# Substitutions in a minibinder against DNA topoisomerase IV

The target is DNA topoisomerase IV from Bacteroidota, possibly a single domain of it.

Target sequence: MKQSIKLLIATIIIGIFSSWTNKTTNECHILHKGTFKYGDSETEIIVKIKGKKHTEYHNDKKYVIESKLEWVNDCEYNMTMKKVTIPDFPYGPGDVMNVKIKRVEGKEIYYTSTVKGQSWNGKLIKIG

Starting binder: DEELEELAEFIKEFLSEVNPEFAELFEEYEKIILENVGPLESMSAMVFLGEQLHKYKKKVRKLAKKIGLSDEKTEEIIELFKQFDNFVFQRLFQ

Folding the sequences together gives this model.
Amino acid sequence: MKQSIKLLIATIIIGIFSSWTNKTTNECHILHKGTFKYGDSETEIIVKIKGKKHTEYHNDKKYVIESKLEWVNDCEYNMTMKKVTIPDFPYGPGDVMNVKIKRVEGKEIYYTSTVKGQSWNGKLIKIG
Amino acid sequence: DEELEELAEFIKEFLSEVNPEFAELFEEYEKIILENVGPLESMSAMVFLGEQLHKYKKKVRKLAKKIGLSDEKTEEIIELFKQFDNFVFQRLFQ
């Protein structure tokens, strides 16, 4: 009663702590909707996320990337590009970008993007 | 970067044999890319590379039309610009 109960209680306590910390640190939802600025941008890149729609404006709306957004979990999404108006951009309609949030610091979202096996880190800043 | 420099010199020599004006266009393109891409963040660099490649593809096509170059040879020249672009692009993720 005996050893098994003591092990069960210890497992429950560990599970409770894990659940507690996960519950209080789910800050990835900040990226689920809104308007964001890319990086420290000397170049104006604005990202808008609403529902299943991801829209990225470049160079003062001169170019646009429109994508279908599908969340894998609270901190990870796939976006399938539907329209790309940037000339000779390395990716286009049908290509999938995976975005994984690494951390959130206030309004700053640090992430890793992966397309066709190539990855880079980036930062979005929520502005609206 | 020795590989990128070697590729650029090969392209300029090849283009000079076709017509020296193509080598001059590539040299302009090379200079613009190498002087401007380094400080850019990844998405900005990809947009910049796409814009410049698009611009120089148009210049190559205009020159090719002016001198009566075949479409096939014109596309071979554009492919050399794309190969240089690909080498630069790969270095963005290191």

All structures and outcomes here are model predictions, and none has been checked by experiment.

## Step 1: His54→Asn and Gln90→His

Evaluating His54→Asn with Gln90→His suggests poorer binding than the parent, the best design so far. In helix 3, Asn54 keeps histidine's contact with target Pro87 and adds Asp88, while position 90 stays peripheral. The binder shifts, however, separating its Ser42 from target Trp120 and its Phe89 from target Pro90. New contacts elsewhere apparently do not compensate.

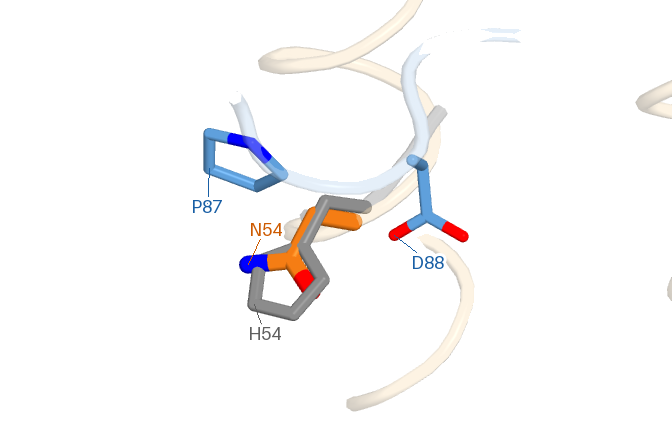
His54→Asn near target Pro87 and Asp88, with the old binder laid onto the new pose (old side chain gray, new orange, target blue). Here and below, any dashes link polar atoms that lie close in one sampled model; the text counts only contacts that most of the models share.

## Step 2: Lys31→Arg and Ser44→Lys

Lys31→Arg with Ser44→Lys: a better binder by prediction, and the new parent. Position 31, in helix 2, has no lasting target contact either way. In helix 3, Ser44 only grazes the target, whereas lysine's long chain rests against target Ile45. That reach may explain the gain, though neither substitution is tried alone.

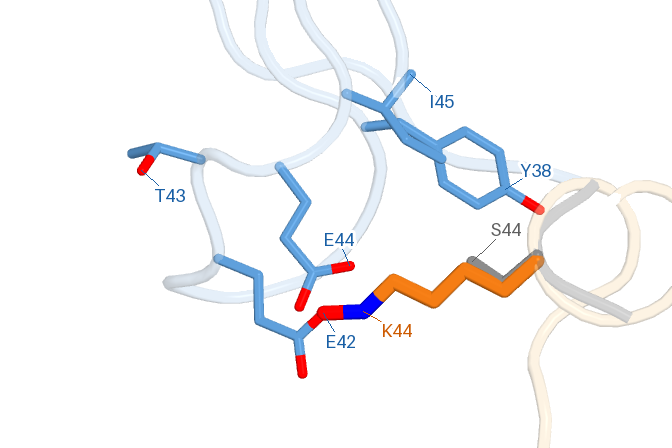
Ser44→Lys beside target Tyr38, Glu44 and Ile45.

## Step 3: Leu53→Lys and Phe89→Tyr

With Leu53→Lys and Phe89→Tyr, predicted affinity falls below the parent's. Lys53 touches target Asp88 as leucine does, without forming a salt bridge. The binder's Phe89, in helix 4, lies against target Pro90, Tyr91 and Gln118, but tyrosine keeps only Pro90, and binder Met46 also loses Tyr91. The added hydroxyl may fit poorly here.

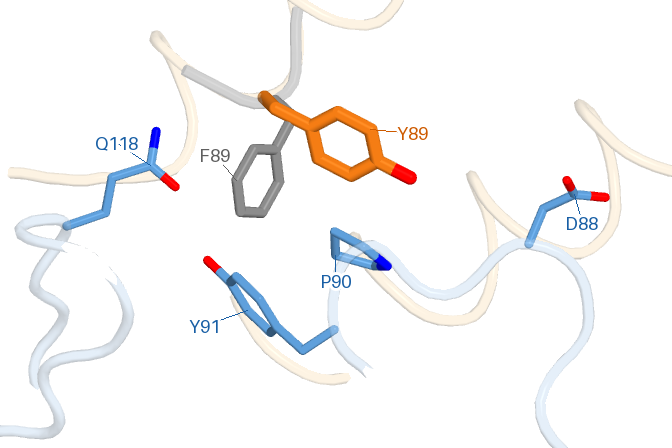
Phe89→Tyr near target Pro90, Tyr91 and Gln118.

## Step 4: Val47→Ile and Phe89→Tyr

The binder with Val47→Ile and Phe89→Tyr is predicted to fall far short of the parent. Tyr89 again keeps only target Pro90. In helix 3, Ile47 retains target His58 and Ile86 but loses Tyr63, and binder Glu51 loses its hydrogen bond to target Asn59. The deeper drop than in step 3 hints that isoleucine crowds this site.

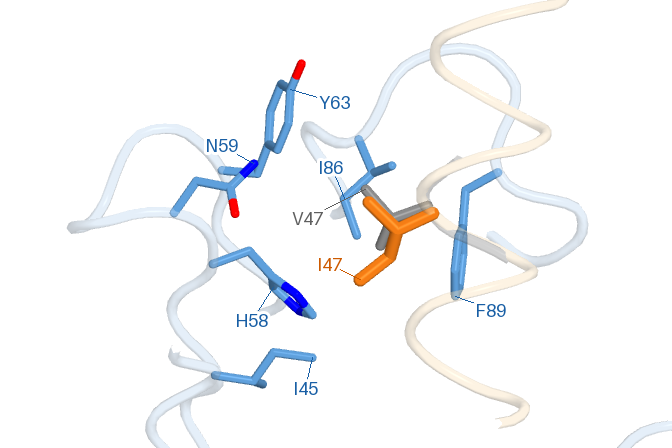
Val47→Ile among target His58, Asn59, Tyr63 and Ile86.

## Step 5: Glu41→Asn and Gly50→Ala

Modelling Glu41→Asn with Gly50→Ala suggests essentially unchanged binding, so the parent stays. Loop residue 41 touches target Tyr38 either way. Alanine's methyl group, in helix 3, reaches the target's Phe89, which glycine does not, while binder Met46 loses target Pro90. These changes may offset each other.

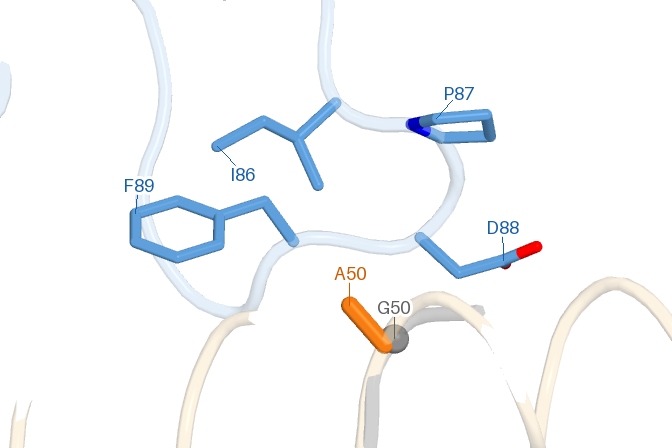
Gly50→Ala facing the target loop from Ile86 to Phe89.

## Step 6: Ser42→Tyr and Glu51→Met

Ser42→Tyr with Glu51→Met: a far worse binder in the prediction, with no reliable placement on the target. In the parent, Ser42 sits against target Trp120, and Glu51 hydrogen-bonds to target Asn59 and Tyr63. Tyrosine may be too bulky, and methionine cannot reproduce those bonds; either could be responsible.

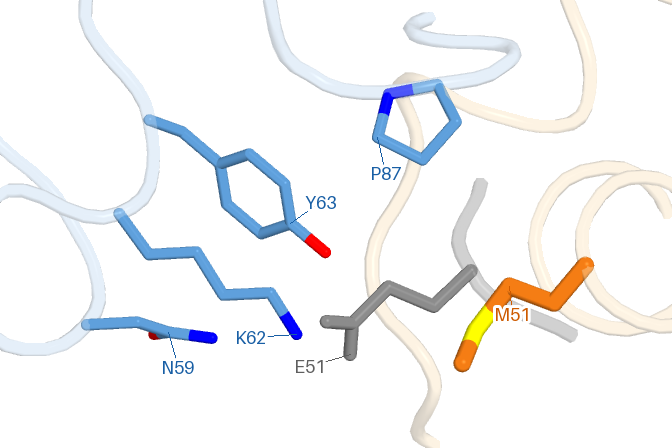
Glu51→Met laid onto the parent's pose, near target Asn59, Lys62 and Tyr63.

## Step 7: Glu41→Pro and Gly50→Ala

With Glu41→Pro and Gly50→Ala, predicted affinity improves, and this design becomes the parent. The contact changes repeat step 5, with Pro41 against target Tyr38 and Ala50 against target Phe89. Only residue 41 differs, so proline accounts for the advantage over asparagine. Its ring may stiffen the loop entering helix 3.

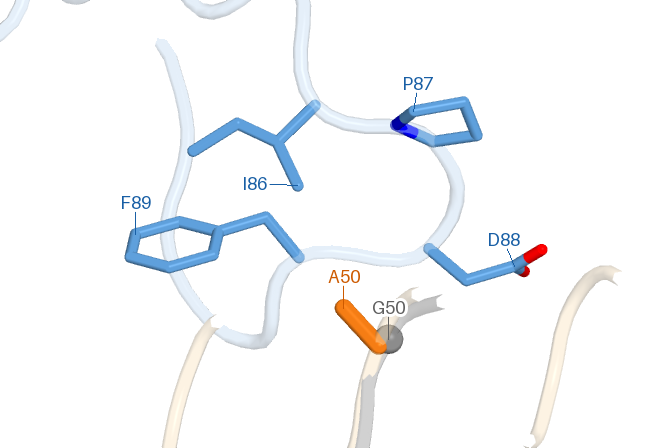
Gly50→Ala beside target Pro87, Asp88 and Phe89.

## Step 8: Ser42→Val and Lys73→Glu

The binder with Ser42→Val and Lys73→Glu is expected to bind much more weakly than the parent, and cannot be placed with confidence. The parent's Ser42 touches target Trp120 and makes a backbone hydrogen bond to Tyr38, whereas Lys73, in helix 4, has no stable target contact. Branched valine may not suit this spot at the start of helix 3.

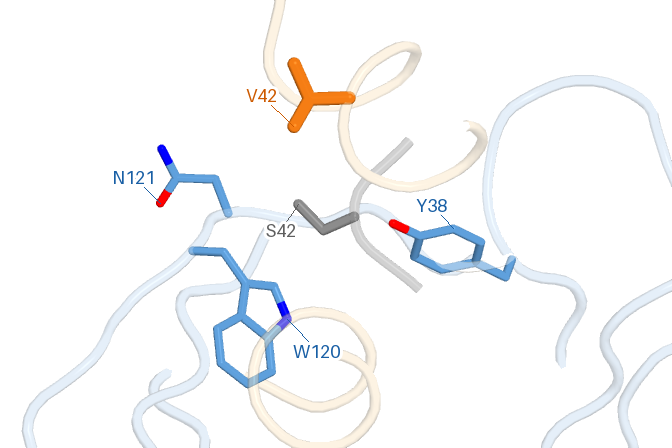
Ser42→Val laid onto the parent's pose, near target Tyr38, Trp120 and Asn121.

## Step 9: Ile33→Asn and Phe89→Val

Assessing Ile33→Asn with Phe89→Val suggests much poorer binding. Val89 gives up target Pro90 and Tyr91 and only brushes Gln118, probably because it lacks the ring's reach. Position 33, in helix 2, does not engage the target, though a polar residue there could disturb the binder's fold.

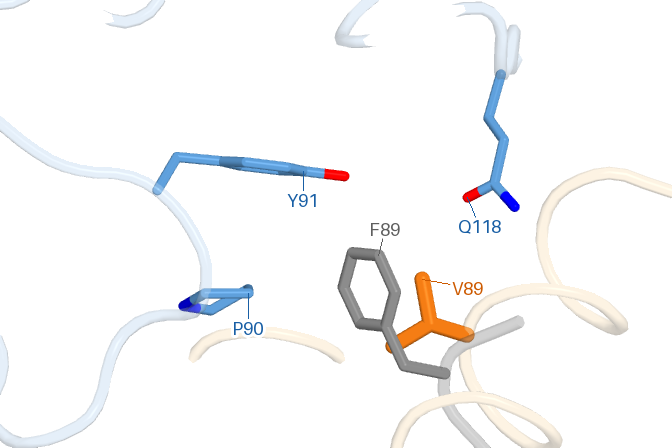
Phe89→Val opposite target Pro90, Tyr91 and Gln118.

## Step 10: Ile33→Asn and Leu34→Glu

Ile33→Asn with Leu34→Glu: a much weaker predicted binder, with no dependable pose. Neither helix 2 residue holds the target in the parent, so direct contacts do not explain this. Replacing neighboring hydrophobic side chains with polar ones may undermine the fold supporting the interface.

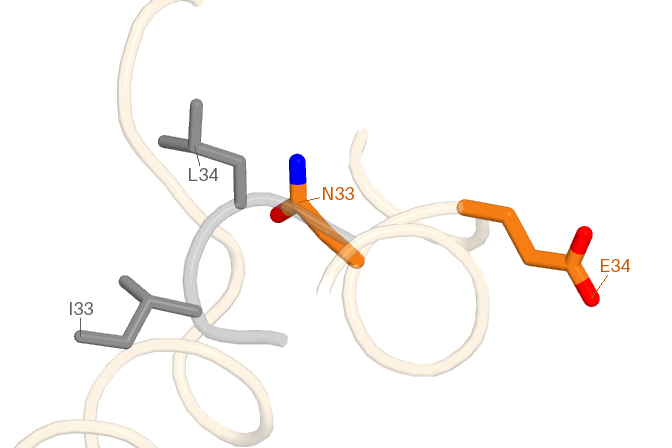
Ile33→Asn and Leu34→Glu laid onto the parent's pose, with no target residue close enough to draw.

## Step 11: Asn86→Ala and Phe89→Val

With Asn86→Ala and Phe89→Val, computed affinity drops far below the parent's. Position 86, in helix 4, stays out of the interface, and Val89 again loses target Pro90 and Tyr91. A large loss alongside different partner substitutions points toward valine as the shared cause.

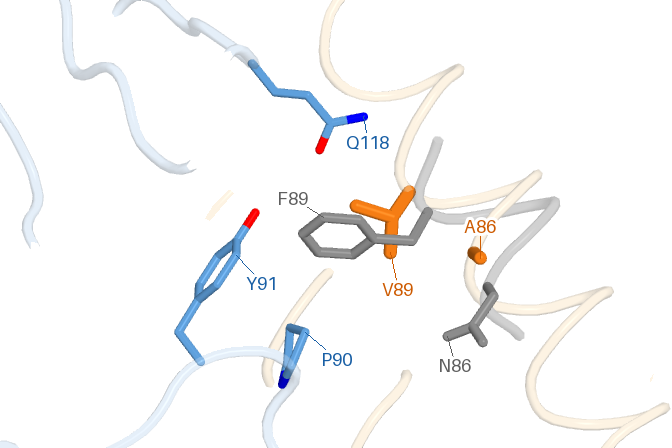
Phe89→Val and Asn86→Ala, with target Pro90, Tyr91 and Gln118.

## Step 12: Ser42→Val and Phe93→His

The binder with Ser42→Val and Phe93→His is predicted to trail the parent by a wide margin, and its placement is uncertain. In the parent, both Ser42 and Phe93, in the C-terminal loop, touch target Trp120. Every replacement of Ser42 so far accompanies a lost pose, suggesting little room for a larger side chain.

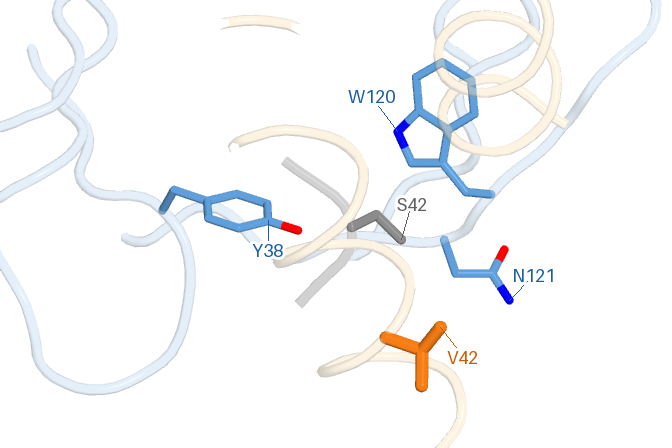
Ser42→Val laid onto the parent's pose, beside target Tyr38, Trp120 and Asn121.

## Step 13: Lys12→Arg and Phe93→His

Evaluating Lys12→Arg with Phe93→His suggests about the same binding, and the parent is kept. Position 12, in helix 1, stays clear of the target. His93 only skims target Trp120, but binder Phe89 trades Pro90 for Trp120, and binder Gln94 hydrogen-bonds to the backbone of target Ser119, perhaps compensating. This tolerance of histidine further implicates Val42 in step 12.

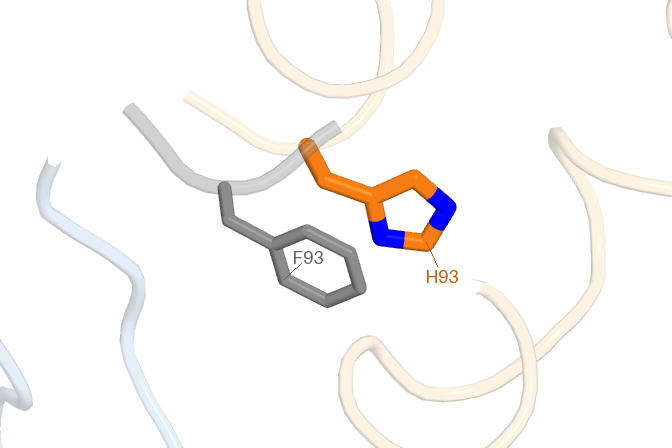
Phe93→His with the old binder laid onto the new pose and no target residue near enough to draw.

## Step 14: Phe87→Ile and Phe89→Ile

Phe87→Ile with Phe89→Ile: a far worse binder by prediction. Ile89 keeps target Pro90 but loses Tyr91 and Gln118, and binder Ser42 loses its backbone bond to target Tyr38. Hydrophobicity alone seems insufficient at 89. Position 87 has no steady target contact, but could matter within the fold.

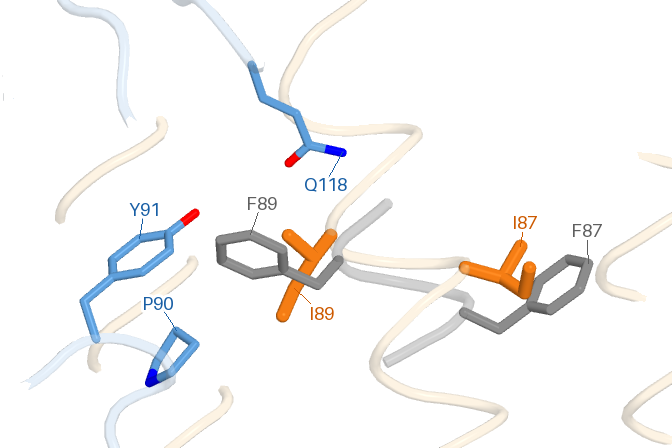
Phe89→Ile and Phe87→Ile, with target Pro90, Tyr91 and Gln118.

## Step 15: Glu51→Ile and His54→Leu

With Glu51→Ile and His54→Leu, predicted affinity falls sharply. Ile51 still touches target Tyr63 but cannot hydrogen-bond to it or Asn59. Leu54 keeps target Pro87 but loses the parent's hydrogen bond to Asp88. Binder Pro41 and Ser42 also leave target Tyr38. Nonpolar side chains appear to be poor partners for these polar groups.

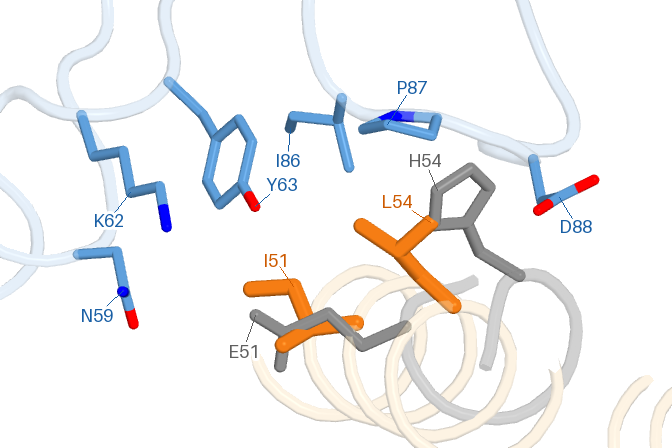
Glu51→Ile and His54→Leu near target Asn59, Tyr63, Pro87 and Asp88.

## Step 16: Phe93→Arg and Gln94→Glu

The binder with Phe93→Arg and Gln94→Glu is predicted to underperform the parent. Arg93 makes only glancing contact with target Trp120, and Glu94 loses glutamine's faint touch on target Ser119. Binder Met46 also loses target Phe89 and Tyr91. Unlike step 13, no new contacts appear, which may explain the difference.

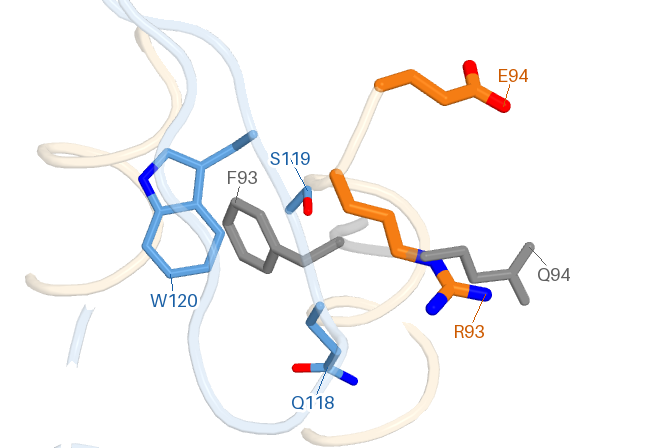
Phe93→Arg and Gln94→Glu near target Gln118, Ser119 and Trp120.

## Step 17: Met43→Phe and Phe93→Ile

Modelling Met43→Phe with Phe93→Ile suggests much weaker binding. Phe43, in helix 3, keeps target Tyr38 and His58 and adds Glu56 and Phe89, but both substituted positions lose Trp120, with Ile93 touching Gln118 instead. Binder Val47 also loses target His58 and Tyr63. A rigid ring at 43 may displace neighbors that flexible methionine accommodates.

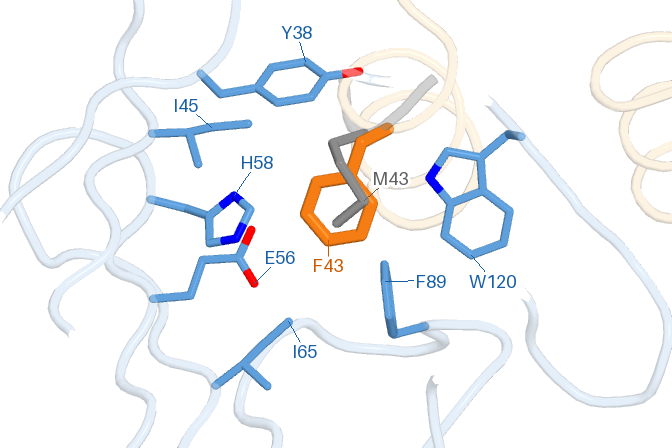
Met43→Phe among target Tyr38, Glu56, His58, Phe89 and Trp120.

## The best design and what the target favors

The best design comes from step 7 and is predicted to outbind the starting one, with a confidently modelled interface. It carries Lys31→Arg, Glu41→Pro, Ser44→Lys and Gly50→Ala.

Final binder: DEELEELAEFIKEFLSEVNPEFAELFEEYERIILENVGPLPSMKAMVFLAEQLHKYKKKVRKLAKKIGLSDEKTEEIIELFKQFDNFVFQRLFQ

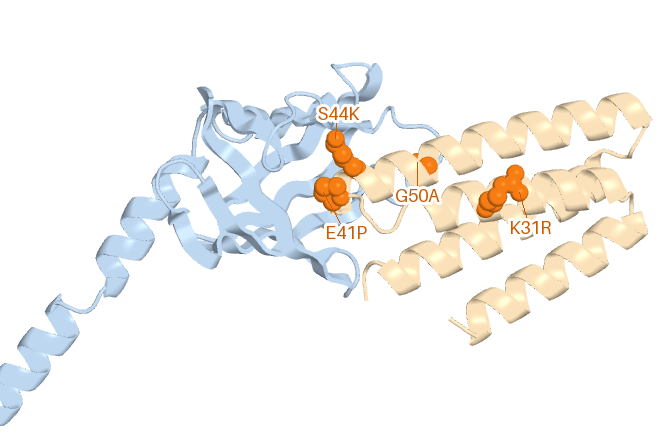
The final complex, with the target pale blue, the binder pale orange and side chains that differ from the start as orange spheres.

Helix 3 carries most of the interface. At its start, the predictions favor proline at 41 against target Tyr38, a small serine at 42 beside Trp120, and flexible methionine at 43. Binder Lys44 forms a salt bridge with target Glu44 in the final model. Binder Met46 and Ala50 offer nonpolar surface to target Phe89, and compact Val47 meets His58 and Tyr63.

Farther along, the predictions favor polar partners: binder Glu51 for target Asn59 and Tyr63, and binder His54 for target Asp88, which also forms a salt bridge with binder Lys57. Beyond this helix, they favor phenylalanine at 89 against target Pro90 and Tyr91, and an aromatic residue at 93, where phenylalanine meets Trp120 and histidine is tolerated.

The models argue against enlarging binder residues 42, 43 or 47, replacing Phe89, making 51 and 54 nonpolar, or making 33 and 34 polar. Because substitutions come in pairs, these preferences are inferences, firmest where they recur, as at 42 and 89.